Designing a minibinder against a Varibaculum endonuclease/exonuclease/phosphatase family protein

The binder covers a surface made mostly of loops on an endonuclease/exonuclease/phosphatase family protein from Varibaculum. Leucines, prolines and aromatic rings lie exposed there, together with several arginines.

Target sequence: MQIISANLQHGTPASGAAKFQDCWQVIAQQFLDYHPDAICLQEVDFYQARSGFVDQARALAAALTQISGQTWQYRFLSFFAGQTLLGLRLPVSLPSDILGKSRNPFRADRPLLGGYGVGVLTPHPVRRWVSAKLGSAAPRIKISSPDPRAWKFYGGQTRSVLGAEIVTSQGRFLVGSTHLELGVDTAKRQLIRSWQGLSLLAGKATPLLVGDMNLRPEVSCSLYPYLSFASAPTFPADQPRSCIDQLFTPPTCQVSQVDTIEMPISDHRALFVAVQA

Starting binder, 67 residues forming two helices joined by a loop: NKKKLKKKLIKIFIAFVKKYGKYFKRYLEEEKEEGVSEEEIEYYKKVYKIVIKQQFKQFLKILKKIN

Predicted complex (target, then binder):
């Protein structure tokens, strides 16, 4: 079972990277060289002005499909509806059935006015898509420049786990992607909710939780010392020191390989993990 | 200079609203490709107008905080 977790930083070119008009083709090839069963994304933009109004999960899925010749299924789950510019954010509705018939323009998977959140991509048939709410923080604005386009907006969003149940040669897995809040106490609660929610939803499937936990391994491992765990230095991408991109799975899965992938985008390297069921 | 900052923000917001209209048309085309009916597309257009008005109200709240 091969998994990639990648914080895309909404497609921002990496420090010192040459500009590419089609970074998705390059990233797709990098990921396909690892033969992943699932790719889990964080900091994914959907029709955001800052990233050129691109459906980034769709763009990567299309590149993966084109290069591999195999159809890649995907979902995106937004934390809010609206533009990150000037903090213009509205709540989203999680669909009661992500595979279902929702035509709600505030639905989390294709929010009107754009979105920002997580994604899951896989070449395998998806039995079901699931999600779980993790809560939110109060909105804040950090003013760091006279240019309002540089201001940072915090909170005002509902973090979630997005999961896909897939069948592989090694069995049935429920693979979840998440991106936890920056505050340590909030991130700890959201990690607990993520694992409990994913584990409950997994049923007979093996749960695999990956993402940007925004926690040091010693903190996150102390919450779940009995789980199998994987991490590597991924942040900052140019001189990686922090292991905030992490995998959790039951102890019946053994971590056999960990690697990192330096992308032409993002301030994170991608995390690759191989597990043996 | 709060007056200069407010004028900059208003200009950015107006430019955003004009630019997003082009991409809203692309969003609707993609929804049609996914099987959204013409009646549902007209509903999306009505919701879009309401949401833009709500975004403008949120923007006014931001301007008040600068004062």
């Amino acid at each position: 079972m091969q998994i990639i977790s990648a914080n895309l930083q909404h497609g921002t070119p990496a420090s010192g990277a040459a500009k590419f008009q089609d970074c998705w083709q390059v990233i797709a090839q990098q990921f396909l060289d690892y033969h992943p069963d699932a790719i889990c994304l964080q900091e994914v933009d959907f029709y955001q002005a800052r990233s050129g109004f691109v459906d980034q999960a769709r763009a990567l899925a299309a590149a993966l499909t084109q290069i591999s010749g195999q159809t890649w299924q995907y979902r995106f789950l937004s934390f809010f509806a609206g533009q990150t510019l000037l903090g213009l954010r509205l709540p989203v509705s999680l669909p009661s059935d992500i595979l279902g018939k929702s035509r709600n323009p505030f639905r989390a998977d294709r929010p009107l006015l754009g979105g920002y959140g997580v994604g899951v991509l896989t070449p395998h048939p998806v039995r079901r898509w699931v999600s779980a709410k993790l809560g939110s923080a109060a909105p804040r604005i950090k003013i760091s420049s006279p240019d309002p386009r540089a201001w940072k907006f915090y909170g005002g969003q509902t973090r979630s786990v997005l999961g896909a149940e897939i069948v592989t040669s090694q069995g049935r897995f429920l693979v979840g992607s998440t991106h936890l809040e920056l505050g340590v106490d909030t991130a700890k609660r959201q990690l607990i909710r993520s694992w409990q929610g994913l584990s409950l939803l997994a049923g007979k499937a093996t749960p695999l939780l990956v993402g940007d936990m925004n926690l040091r391994p010693e903190v996150s491992c102390s919450l779940y010392p009995y789980l199998s765990f994987a991490s590597a230095p991924t942040f900052p991408a140019d001189q990686p020191r922090s292991c905030i991109d992490q995998l959790f799975t039951p102890p019946t899965c053994q971590v056999s390989q960990v690697d990192t992938i330096e992308m032409p985008i993002s301030d994170h390297r991608a995390l690759f993990v191989a597990v043996q069921a | 200079n709060k007056k200069k900052l407010k004028k900059k923000l208003i200009k950015i917001f107006i430019a955003f609203v004009k630019k997003y209209g082009k991409y809203f048309k692309r969003y609707l085309e993609e929804e049609k490709e996914e099987g959204v009916s013409e009646e549902e597309i007209e509903y999306y257009k009505k919701v879009y107008k309401i949401v833009i008005k709500q975004q403008f109200k949120q923007f006014l709240k931001i301007l008040k905080k600068i004062n």

All structures and binding outcomes here are computational estimates, and none has been measured. Positions always refer to the binder, while residues given by letter and number are the target's unless stated otherwise. The baseline is the best design so far, initially the starting binder.

1. The substitutions are Y to I at position 20, R to W at 26 and I to M at 52. The tyrosine touches F53 and L113, the arginine grazes Y47, and the original isoleucine meets L113. Set against the baseline, this variant is predicted to be a much weaker binder. It cannot be placed reliably on the target, so no contacts explain the loss.

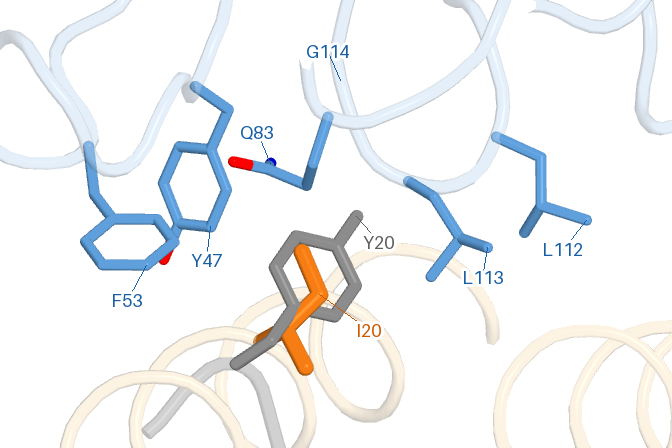
Y to I at position 20 near F53 and L113, with the old side chain gray, the new one orange and target residues blue. Each close-up shows one of several predicted models, with close polar atoms joined by dashes; some don't hold up in repeat predictions, and the text doesn't count them.

2. This trial changes Y to L at position 20, V to A at 36 and V to Y at 51. The old residues touch, respectively, F53 and L113; R103; and L90, F106 and L113. Binding-wise, the variant is predicted to be improved, and it becomes the baseline. The binder shifts, with leucine against F53 and Q83 and alanine just reaching R103. The new tyrosine, on helix 2, meets G82, L88 and L113 and hydrogen-bonds to the backbone of Q83 and L88. Its longer reach may help, though its effect is not isolated.

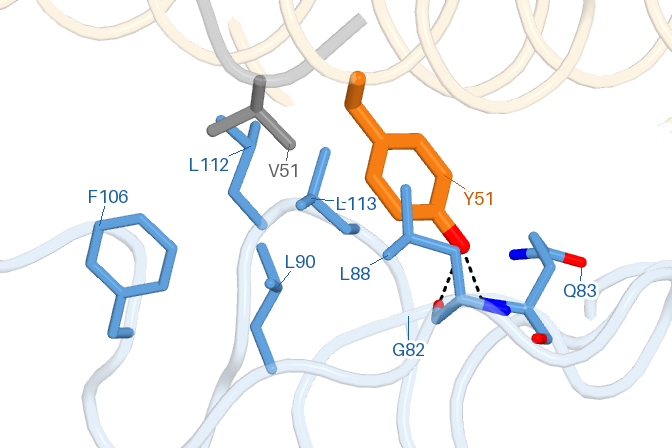
V to Y at position 51, among Q83, L88, L90 and L113.

3. Helix 1 takes K to G at position 19 and Y to M at 23. Both old residues touch F53, and the tyrosine also meets Y47 and hydrogen-bonds to the L112 backbone. With these substitutions, computed binding comes out stronger than for the baseline, and both are kept. Methionine lies against Y47, F53 and L113, while the binder's Y27 gains contact with F46 and Y47. Less bulk may let the helix settle against these rings.

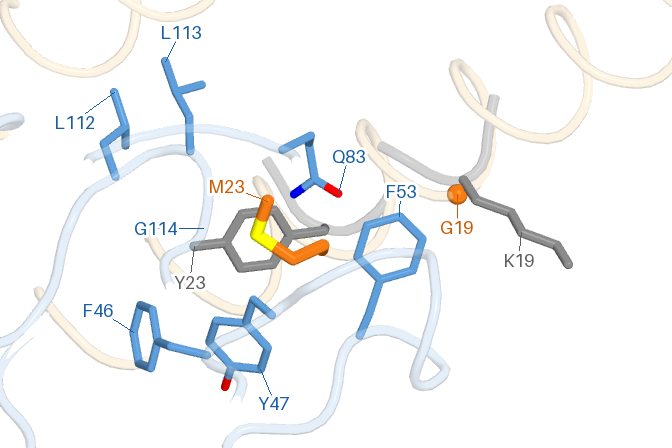
K to G at position 19 and Y to M at 23, with Y47, F53 and L113.

4. F to P at position 24 replaces a ring resting on L112, and G to N at 35 alters a loop residue without steady contact. Against the baseline, the variant is a weaker binder in the prediction. Proline meets Y47 and F53, asparagine skims R103, and the binder's M23 loses L113. Proline lacks a backbone hydrogen-bond donor and may distort the helix.

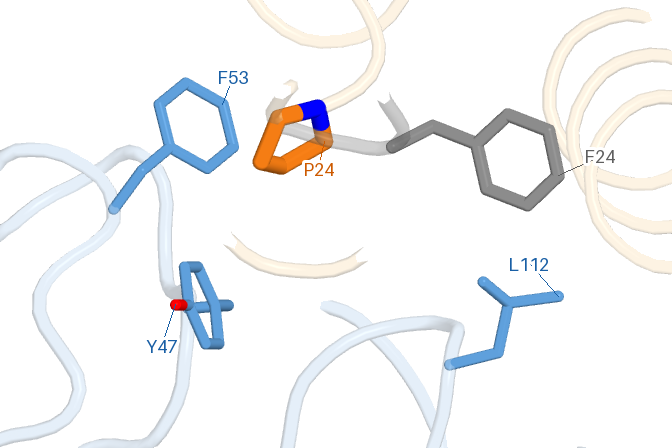
F to P at position 24, near Y47, F53 and L112.

5. The substitutions are F to M at position 16, M to A at 23 and Q to L at 55. The phenylalanine touches A49, Q83 and L85, the old methionine touches Y47, F53 and L113, and the glutamine has no steady partner. Predicted binding is improved, and all three enter the baseline. Position 16 adds L88, alanine retains Y47 and F53, and leucine joins L88, L90 and L113. Fuller coverage of this hydrophobic patch plausibly contributes.

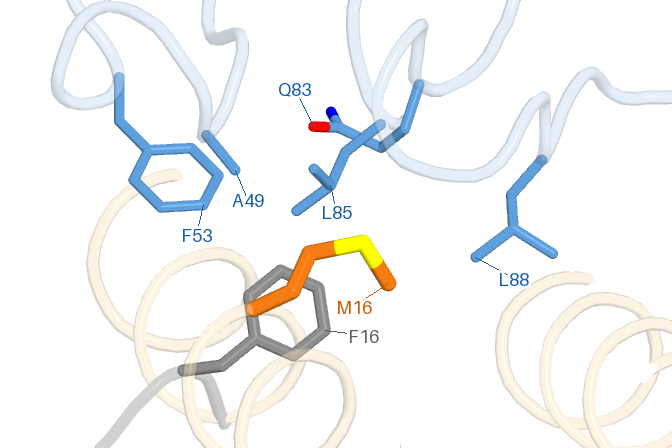
F to M at position 16, with A49, Q83, L85 and L88.

6. This trial changes G to A at position 19, Y to F at 51 and L to I at 55. Glycine grazes F53, tyrosine now sits against L90, V92 and F106, and leucine meets L88, L90 and L113. Modelled binding comes out far weaker than for the baseline. In a shifted pose, alanine touches F53, phenylalanine only L113 and isoleucine only L86. Losing the hold around L90 is a likely cause.

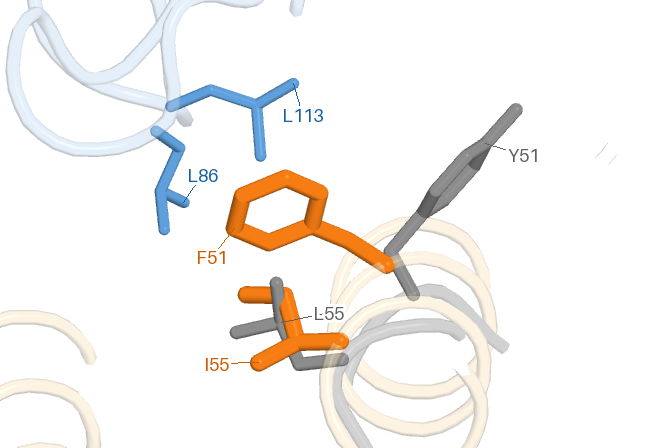
Y to F at position 51 and L to I at 55 near L86 and L113, with the old binder laid onto the new pose.

7. The substitutions are L to V at position 5, F to L at 13 and Y to L at 48. The original residues touch, respectively, P148 and W151; L88; and L113. Set against the baseline, this variant is expected to be a weaker binder. Positions 5 and 13 lose steady contact, and 48 only brushes L112 and L113. The shorter side chains probably reach the surface less well.

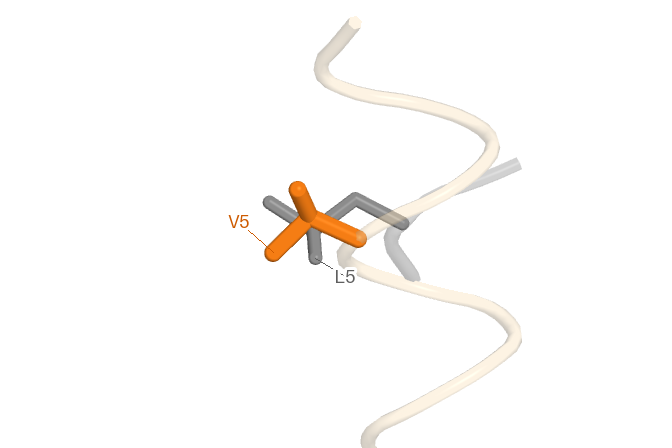
L to V at position 5, with the old binder laid onto the new pose and no target residue close enough to draw.

8. Helix 1 takes I to L at position 12, G to V at 19 and L to Y at 20. Beforehand, position 12 touches L85, P148 and R149, 19 skims F53, and 20 meets F53, Q83 and L113. Binding-wise, the variant is predicted to be severely impaired. No dependable pose emerges, so crowding near F53 is only a guess.

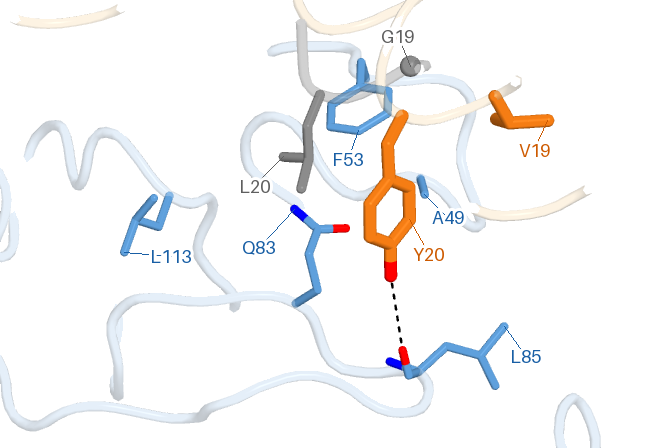
G to V at position 19 and L to Y at 20, with F53, Q83 and L113.

9. This trial changes I to T at position 12, E to Q at 31 and Y to F at 44. Isoleucine touches L85, P148 and R149, glutamate forms a salt bridge with R110, and tyrosine hydrogen-bonds to the R103 backbone. With these substitutions, predicted binding comes out much weaker than for the baseline. The binder shifts, threonine has no steady contact, and the salt bridge disappears. Phenylalanine stays against R103 and P105 but lacks the hydrogen-bonding hydroxyl. Any of these losses could matter.

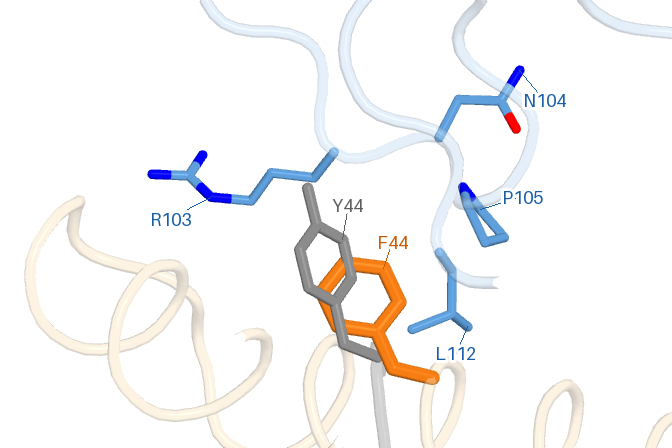
Y to F at position 44, beside R103, N104 and P105.

10. The substitutions are L to D at position 5, A to L at 23 and F to R at 59. The old residues contact, respectively, P148 and W151; Y47 and F53; and L86. Against the baseline, the variant is computed to be a far weaker binder. The pose moves, aspartate finds no steady partner, leucine trades F53 for L113, and arginine hardly reaches L86. Charges probably suit these nonpolar partners poorly, and bulk at 23 may displace the helix.

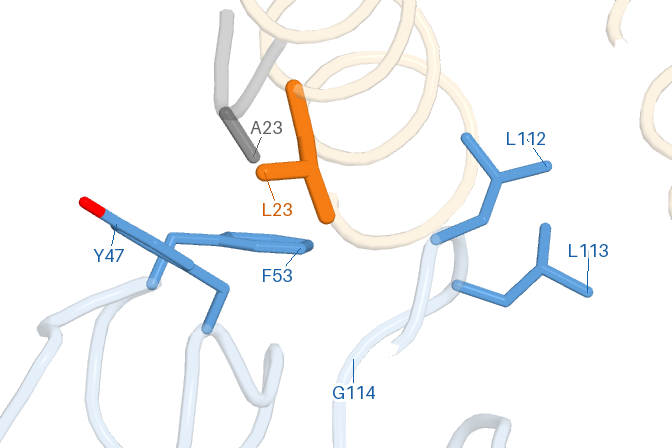
A to L at position 23, near Y47, F53 and L113.

11. This trial changes K to E at position 25, Y to L at 43 and Y to I at 51. The lysine has no steady contact, position 43 rests on P105, and 51 meets L90, V92 and F106. Predicted binding is greatly impaired. Glutamate remains unengaged, leucine only grazes P105, and isoleucine touches just L113. The smaller residues seem unable to cover what the rings do.

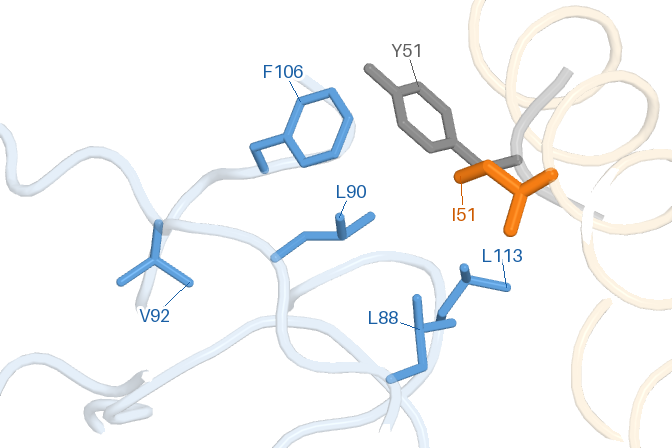
Y to I at position 51, with L90, V92, F106 and L113.

12. M to F at position 16 and Y to V at 51 restore starting residues. Methionine touches A49, Q83, L85 and L88, and tyrosine touches L90, V92 and F106. With this pair, modelled binding comes out far weaker than for the baseline. Phenylalanine exchanges L88 for L86, and valine reaches only L113. This suggests that at least one of the replaced residues is important, without showing which.

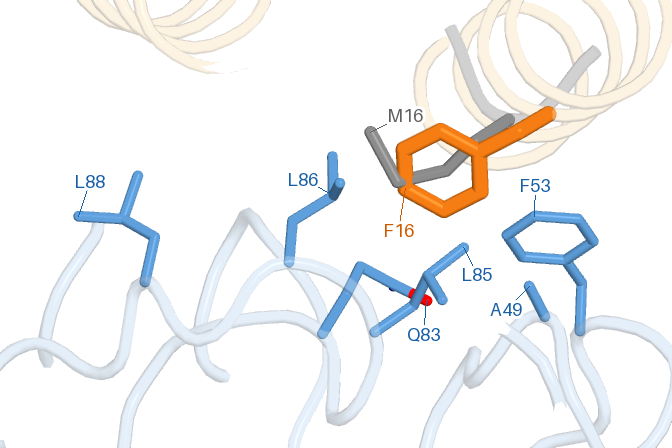
M to F at position 16, among A49, Q83, L85, L86 and L88.

13. The substitutions are L to Q at position 5, L to F at 20 and F to Y at 24. The old residues meet, respectively, P148 and W151; F53, Q83 and L113; and L112. The variant is predicted to be a roughly equivalent binder to the baseline, which stays in place. Both new rings keep their predecessors' partners, perhaps explaining the tolerance. Glutamine merely brushes P146, suggesting that leucine at 5 is dispensable.

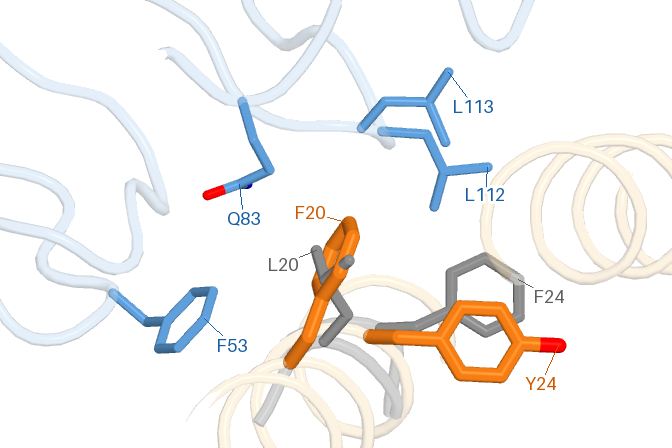
L to F at position 20 and F to Y at 24, with F53, Q83, L112 and L113.

14. Helix 1 takes M to F at position 16, G to W at 19 and A to P at 23. Methionine contacts A49, Q83, L85 and L88, glycine skims F53, and alanine meets Y47 and F53. Binding-wise, the variant is expected to be badly impaired. Tryptophan lies against A49 and F53, but the binder shifts, position 16 loses Q83 and L88, and 23 loses Y47. Added bulk and a proline within the helix may both disturb the fit.

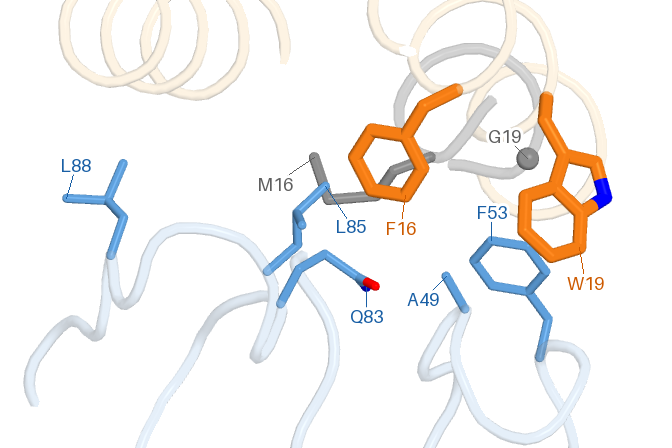
M to F at position 16 and G to W at 19, near A49, F53 and L85.

15. This trial changes R to E at position 26 and L to F at 55. Arginine touches Y47 and hydrogen-bonds to the F53 backbone, while leucine meets L88, L90 and L113. Computed binding comes out weaker than for the baseline. Glutamate loses the hydrogen bond and scarcely reaches Y47, whereas phenylalanine keeps leucine's partners and adds G82. The contacts point toward position 26, though the larger ring could also cost something.

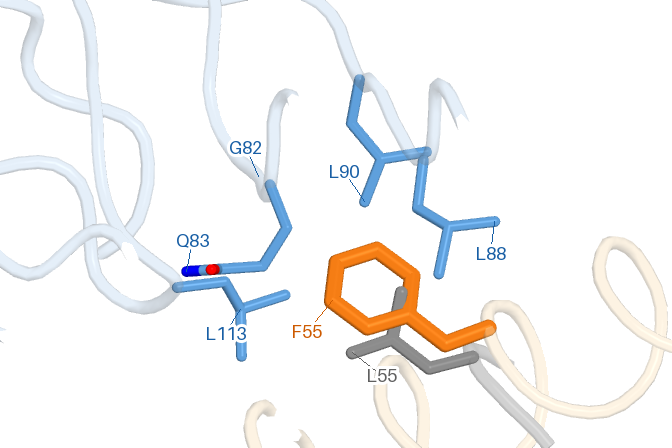
L to F at position 55, with G82, L88, L90 and L113.

16. The substitutions are E to W at position 30, E to F at 31 and Y to M at 51. Both glutamates form salt bridges with R110, and position 30 also pairs with R58 and hydrogen-bonds to Y47. The tyrosine touches L90, V92 and F106. Set against the baseline, this variant is predicted to be a much weaker binder. The new rings make little or no contact, while methionine meets V92, L94, L112 and L113. Lost charge pairing probably contributes, alongside the altered packing at 51.

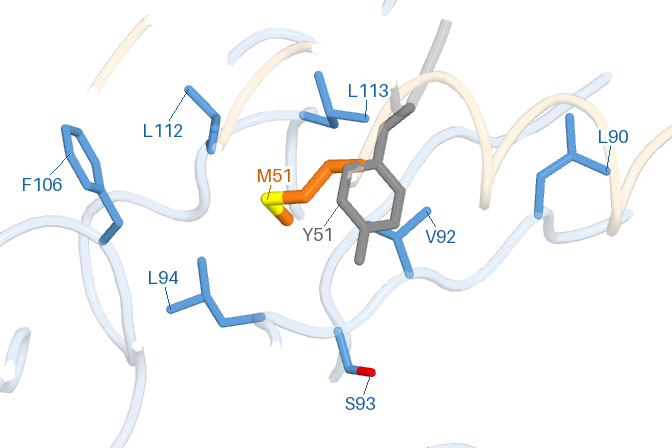
Y to M at position 51, among V92, L94, L112 and L113.

The best design overall is that of trial 5, which is predicted, with a confidently modelled interface, to bind far better than the start. It carries the binder residues M16, G19, L20, A23, A36, Y51 and L55.

Final sequence: NKKKLKKKLIKIFIAMVKGLGKAFKRYLEEEKEEGASEEEIEYYKKVYKIYIKQLFKQFLKILKKIN

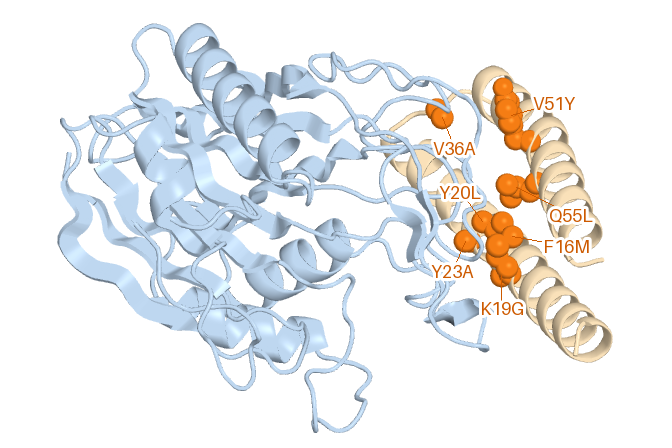
The whole final complex, with the target pale blue, the binder pale orange and side chains that differ from the start as orange spheres.

Because every trial combines substitutions, the preferences at single positions are inferences. On helix 2, the predictions favor tyrosine at 51 and leucine at 55, covering the hydrophobic patch of L88, L90, V92, F106 and L113. Every variant that replaces this tyrosine, even with phenylalanine, fares far worse. On helix 1, they favor isoleucine at 12 against L85 and P148, flexible methionine at 16, and small residues beside F53, namely glycine at 19 and alanine at 23. Position 20 appears to accept leucine or phenylalanine, and 24 phenylalanine or tyrosine.

Around this core, the predictions favor keeping glutamates at 30 and 31 opposite R58 and R110, hydrogen bonds to the target backbone from arginine at 26 and tyrosine at 44, and rings at 13, 43, 48 and 59. They disfavor proline within helix 1, added bulk at 19 and 23, and trading charged contacts for hydrophobic ones.